# Fitting a minibinder to a bacterial antitoxin domain

A tryptophan sits on a helix of this target, with greasy side chains and a glutamate nearby. The target is a bacterial antitoxin Xre/MbcA/ParS-like toxin-binding domain-containing protein, and its partner is a 68-residue minibinder.

Target sequence: MFIEISAHDGQFAPGRIAEALRTTKDEVARTVGLGRDAIMRADRVASPKTQKRLREMVEIVNRLEPRFGSPLIAYAWYRSEPLPGFGGMTAMQLVREGHADEVMDYIDAVDSGIHA

Starting binder: NYQPTDEEFAEIGDFYAKVIDELQANAAANGKKTGGKSRLSDAELDAEFKRAFPISYKRYKDWLAAQQ

Structures and outcomes alike are computed, not measured, with each effect drawn from a comparison of predicted interfaces. All mutations are in the binder, and each variant is compared with the parent sequence, the best design up to that point.

## Ser56Glu

Problem: Does an acid suit this spot in helix 3?

Solution: Ser56Glu is predicted to bind more weakly. The serine hydrogen-bonds to target Glu81 through both backbone and side chain, whereas the variant cannot be placed reliably. The two carboxylates probably repel.

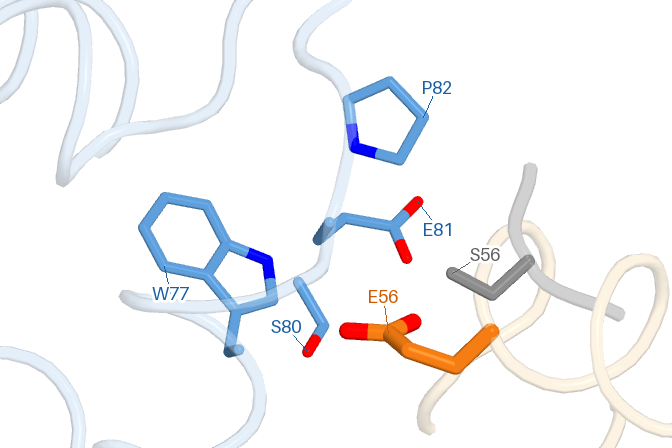
Ser56Glu, with the old side chain gray, the new one orange, and target residues, including Ser80 and Glu81, blue. Dashes in these pictures mark polar contacts in a single prediction; the text counts only contacts that most of the models share.

## Ile55Lys

Problem: What does a lysine do in helix 3?

Solution: Ile55Lys is computed to be strongly favorable and joins the parent sequence. The backbone bond to target Glu81 survives, while packing moves from target Pro82 and Pro84 to Glu81 and Pro82. Binder Asn26 gains a hydrogen bond to the backbone of target Phe68. Positive charge near Glu81 may help in this setting.

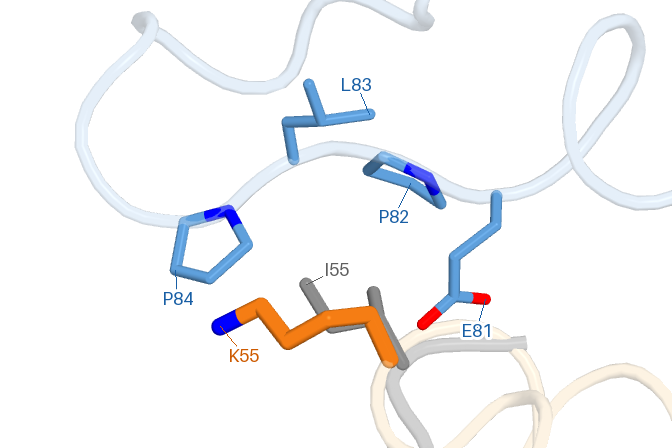
Ile55Lys beside target Glu81, Pro82 and Pro84.

## Ala52Ile

Problem: Does extra bulk in helix 2 matter?

Solution: Ala52Ile is computed to be neutral and is not kept. Alanine touches target Phe68, and isoleucine also reaches Ile73. However, binder Phe53 loses Ile73, and binder Asn26 and Ser56 shed hydrogen bonds, perhaps cancelling the gain.

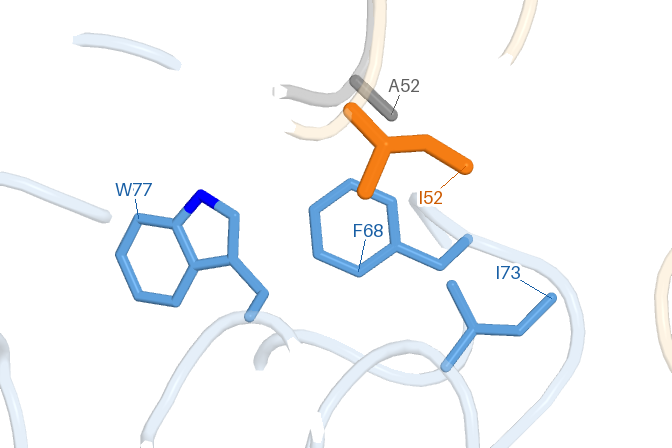
Ala52Ile with target Phe68, Ile73 and Trp77.

## Glu22Ile/Ala52Leu/Ser56Leu

Problem: What if each helix becomes greasier?

Solution: The combination is computed to be unfavorable. In helix 1, Glu22 forms a salt bridge with target Arg22 and a hydrogen bond with target Ser70; isoleucine retains only the contact with target Ile73. Binder Leu52 still meets target Phe68, Leu56 trades side-chain hydrogen bonds for packing, and the binder shifts. Lost polar pairing may matter, but no mutation is isolated.

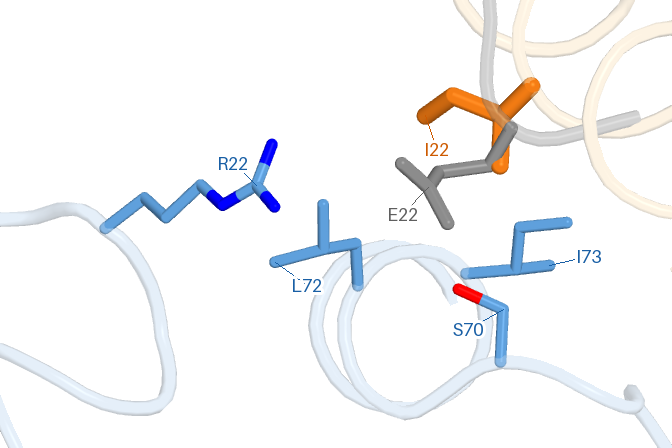
Glu22Ile near target Arg22, Ser70 and Ile73.

## Phe53Tyr

Problem: How does a hydroxyl affect the ring in the loop before helix 3?

Solution: Phe53Tyr is predicted to bind far more weakly. Phenylalanine nestles against target Ile73, Ala76, Trp77 and Glu81, but tyrosine yields no dependable complex. This largely nonpolar patch may lack room or a partner for the hydroxyl.

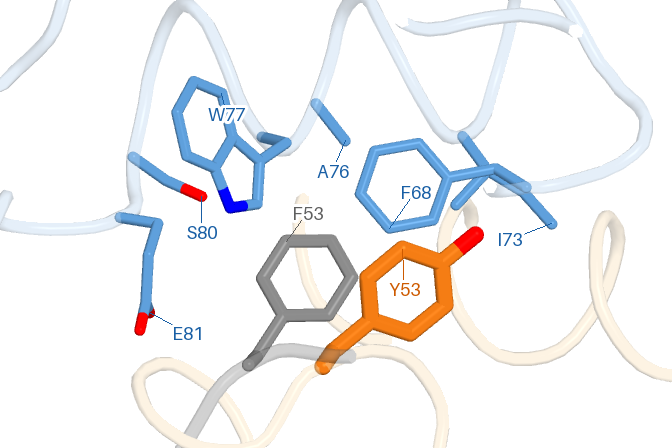
Phe53Tyr laid onto the parent's pose, with target Ile73, Ala76 and Trp77.

## Phe53Asn

Problem: What about a small amide there?

Solution: Phe53Asn is computed to be strongly unfavorable. Its placement is uncertain, and asparagine is presumably too short and polar to cover target Ile73, Ala76 and Trp77 as the ring does.

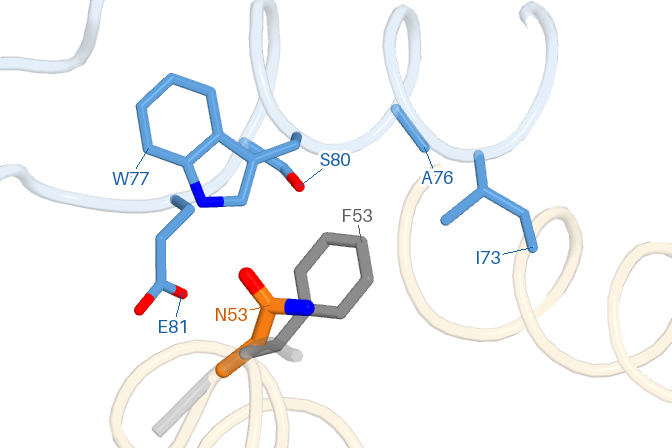
Phe53Asn overlaid on the parent's pose, near target Ile73, Ala76 and Trp77.

## Pro54Ile

Problem: Can isoleucine stand in for the loop's proline?

Solution: Much weaker binding is predicted for Pro54Ile. Proline only grazes target Glu81, so contacts do not explain why the variant finds no convincing fit. Its rigid ring may shape the loop that presents binder Phe53.

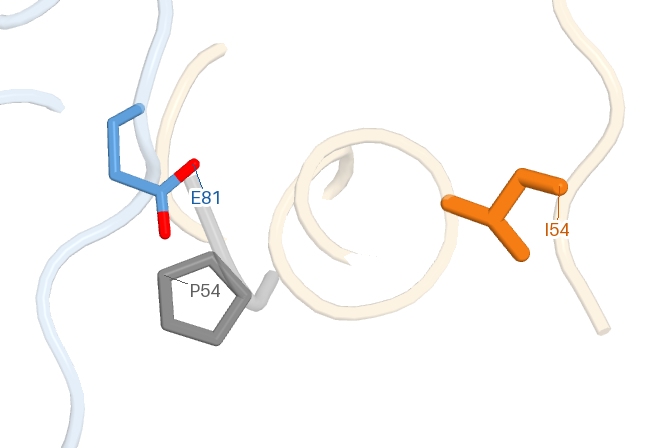
Pro54Ile laid onto the parent's pose, beside target Glu81.

## Phe15Arg

Problem: What happens when charge replaces a ring in helix 1?

Solution: Phe15Arg is computed to be highly unfavorable. Phenylalanine rests on target Tyr75, Ala76 and Arg79, while the variant has no trustworthy docking. Arginine likely pays for bringing positive charge onto nonpolar surface beside Arg79.

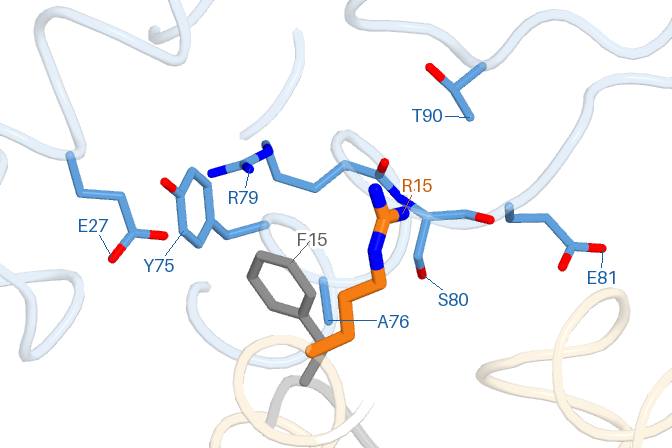
Phe15Arg overlaid on the parent's pose, with target Tyr75, Ala76 and Arg79.

## Phe15Ile/Asn26Met/Ser56Gly

Problem: How do aliphatic residues in helix 1 combine with glycine in helix 3?

Solution: This variant is predicted to bind more tightly, and all three mutations enter the parent sequence. Ile15 keeps target Ala76 and Arg79, exchanging Tyr75 for Ser80. Met26 replaces a hydrogen bond to the target's Phe68 backbone with packing against Gly69 and Ile73. Gly56 retains only the backbone bond to target Glu81. Nonpolar packing may outweigh the lost bonds, though the credit cannot be divided.

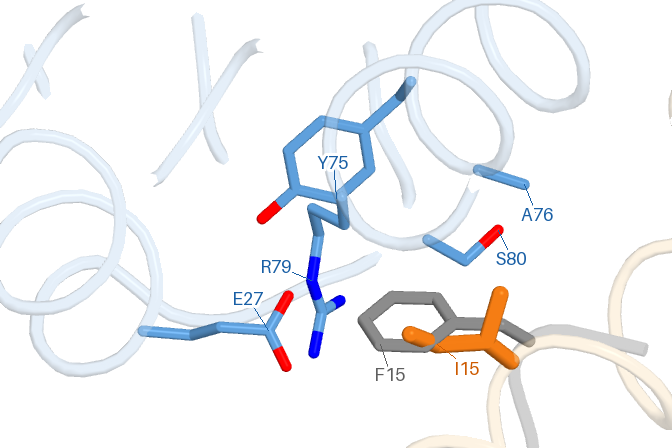
Phe15Ile among target Tyr75, Ala76, Arg79 and Ser80.

## Glu22Met

Problem: Can an uncharged chain of similar length replace this glutamate?

Solution: Glu22Met is predicted to bind much more weakly. Glutamate hydrogen-bonds to target Ser70 while lying across Leu72 and Ile73; with methionine, no reliable arrangement emerges. The polar tip appears to supply something that packing cannot.

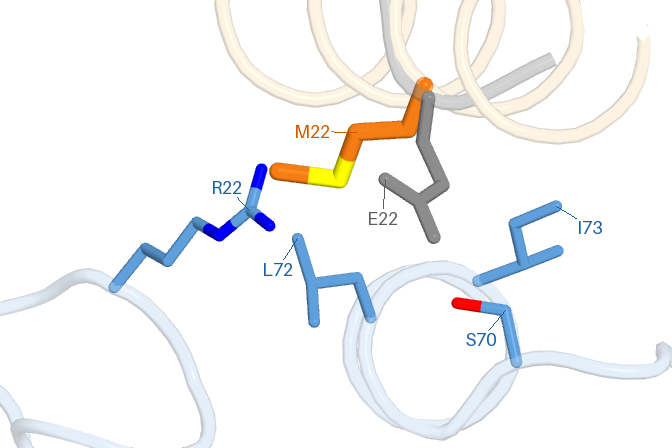
Glu22Met laid onto the parent's pose, near target Arg22, Ser70 and Leu72.

## Lys55Ile

Problem: How does the original isoleucine fare in the current parent sequence?

Solution: Lys55Ile is computed to be strongly favorable and is carried forward. It keeps target Glu81 and Pro82 but drops Pro84. Far along the binder, Tyr2 gains a backbone bond to target Gly87 and packs against Gly88 and Met89, while some other contacts lapse. Since the opposite swap is also favorable earlier, the preference seems to depend on the surrounding sequence; local contacts do not explain it.

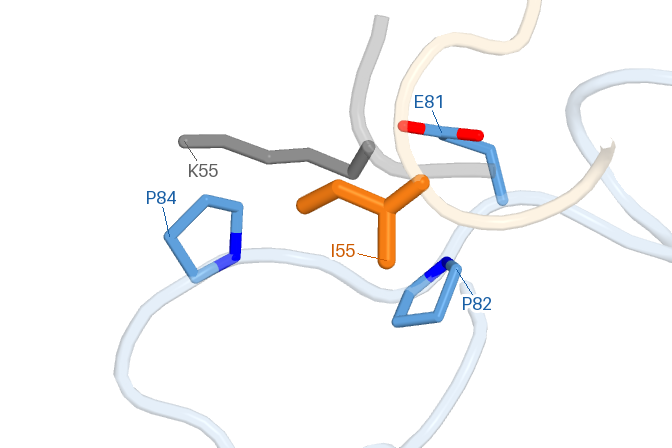
Lys55Ile beside target Glu81, Pro82 and Pro84.

## Ile15Leu/Ala52Ile/Gly56Arg

Problem: What comes of reshaping one side chain and enlarging two residues?

Solution: Together they are predicted to bind far more weakly. Leu15 loses target Arg79, Ile52 adds target Ile73, and Arg56 bonds to the backbone of target Ser80. Binder Tyr2 loses its hydrogen bonds to target Gly87 and Gln93, which may outweigh those additions. No single mutation can be blamed.

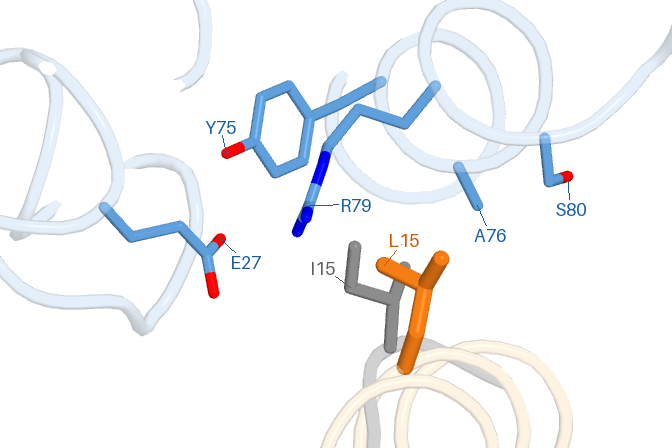
Ile15Leu with target Tyr75, Ala76 and Arg79.

## Lys18Glu

Problem: What does reversing a charge in helix 1 do?

Solution: Lys18Glu is computed to be very unfavorable. Lysine lies against target Arg22 and Leu72 and hydrogen-bonds to the Arg22 backbone. Glutamate instead pairs with target Arg79, while binder Glu11 loses its salt bridge to target Arg30. The new pairing apparently cannot repay these losses.

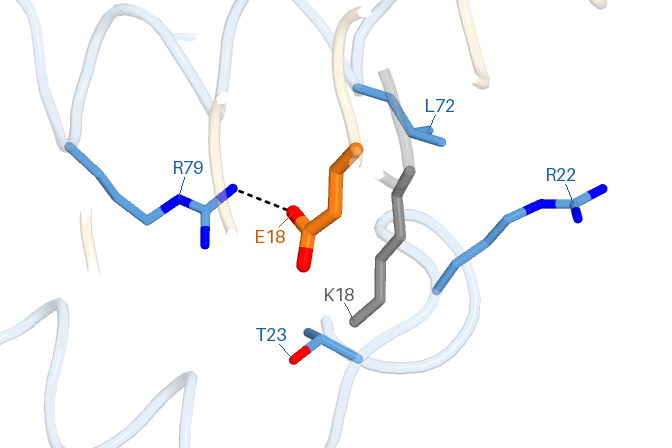
Lys18Glu near target Arg22, Leu72 and Arg79.

## Glu8Asp/Tyr16Ile/Glu22Lys

Problem: How does helix 1 take a shorter acid, a ring replacement and a charge reversal?

Solution: Far weaker binding is predicted for the trio. Position 8 is peripheral either way. Ile16 gives up tyrosine's packing on target Ala76 and Ser80 and its hydrogen bond to Ser80. Lys22 loses the bonds to target Arg22 and Ser70. Either loss could contribute.

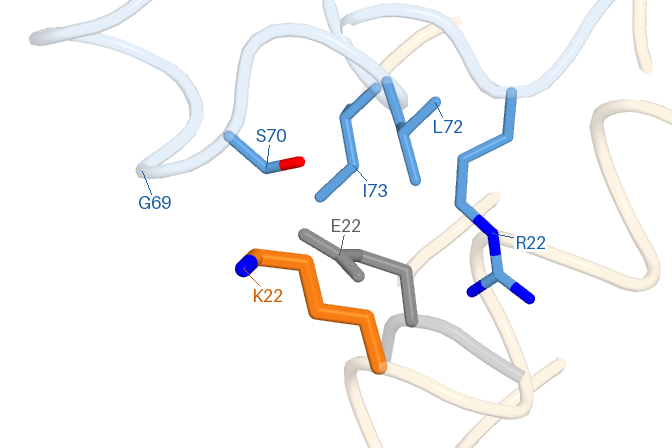
Glu22Lys beside target Arg22, Ser70 and Leu72.

## Leu23Val

Problem: Does side-chain length matter here in helix 1?

Solution: Leu23Val leaves predicted binding about unchanged, so leucine stays. Valine merely brushes target Ile73, which leucine packs against, and binder Met26 loses that contact too. Binder Val19 gains target Leu72, possibly compensating.

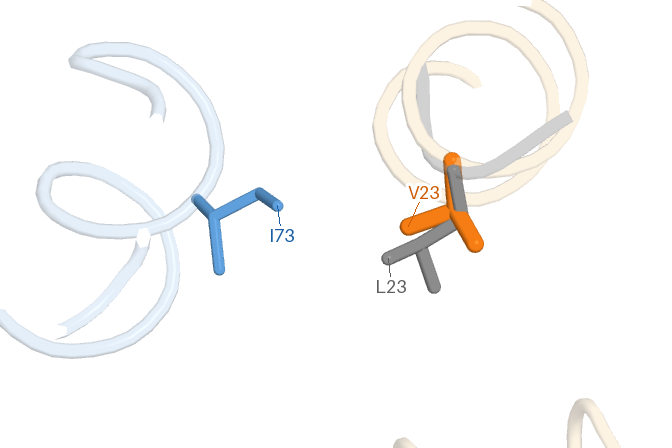
Leu23Val next to target Ile73.

## Glu11Gln

Problem: What if this helix 1 acid becomes an amide?

Solution: Glu11Gln is computed to be strongly unfavorable. Glutamate bridges target Arg30 and Arg79 despite nearby target Glu27, whereas glutamine scarcely reaches Arg79. Attraction to the arginines probably outweighs repulsion from the neighboring acid.

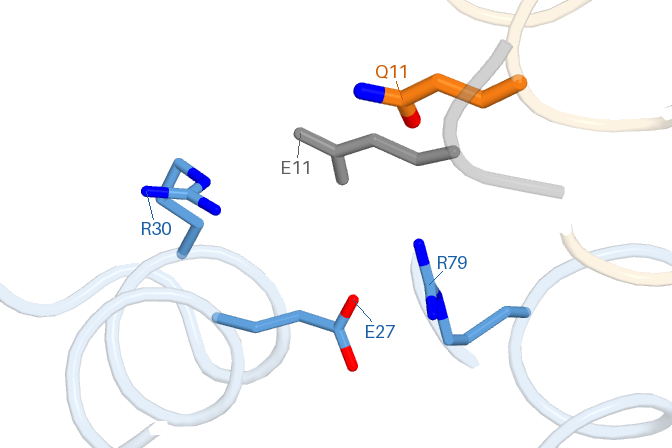
Glu11Gln among target Glu27, Arg30 and Arg79.

## Ile15Ala

Problem: How does a methyl group serve at this position?

Solution: Ile15Ala is predicted to bind much more weakly. Alanine keeps target Ala76 and Arg79 but misses Tyr75, and binder Tyr2 loses its hydrogen bonds. Although binder Asp14 gains a salt bridge to target Arg79, this patch seems to need more nonpolar bulk.

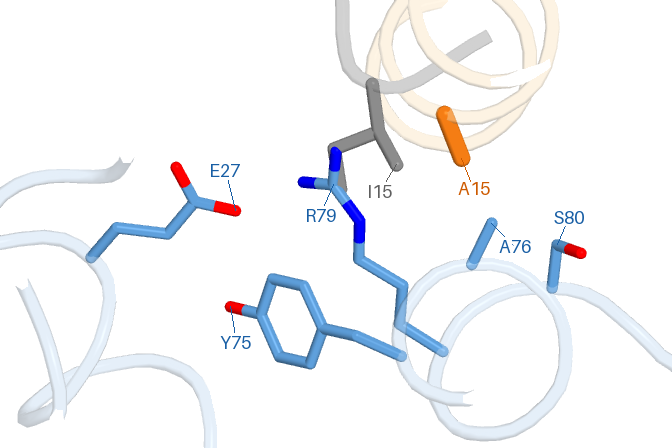
Ile15Ala with target Tyr75, Ala76 and Arg79.

## Phe15Ile/Asn26Met/Ser56Gly in the full complex

The best design differs from the start by these three mutations and is predicted to bind far more tightly, with a confidently modelled interface.

Final binder: NYQPTDEEFAEIGDIYAKVIDELQAMAAANGKKTGGKSRLSDAELDAEFKRAFPIGYKRYKDWLAAQQ

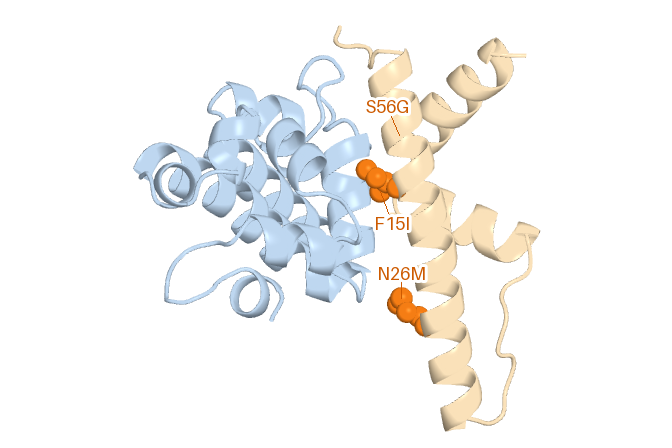
The final complex, with the target pale blue, the binder pale orange, and side chains that differ from the start as orange spheres.

The predictions favor a nonpolar center: binder Phe53 against target Ile73, Ala76 and Trp77, proline next to it at 54, and a sizeable hydrophobe such as isoleucine at 15. Around that center they favor specific polar partners, with binder Glu11 facing target Arg30 and Arg79, Lys18 reaching the target's Arg22 backbone, and Glu22 meeting target Arg22 and Ser70.

The best model also sets binder Tyr2 along the target's Gly87 loop, Tyr16 on target Ser80 and Met26 on target Ile73, while the backbones of Ile55 and Gly56 hold target Glu81. Binder positions 23 and 52 tolerate the nonpolar swaps tried alone, and the choice at 55 depends on context. The predictions argue against an acid at 18 or 56, added polarity at 53, arginine or alanine at 15, and removing the negative charge at 11 or 22.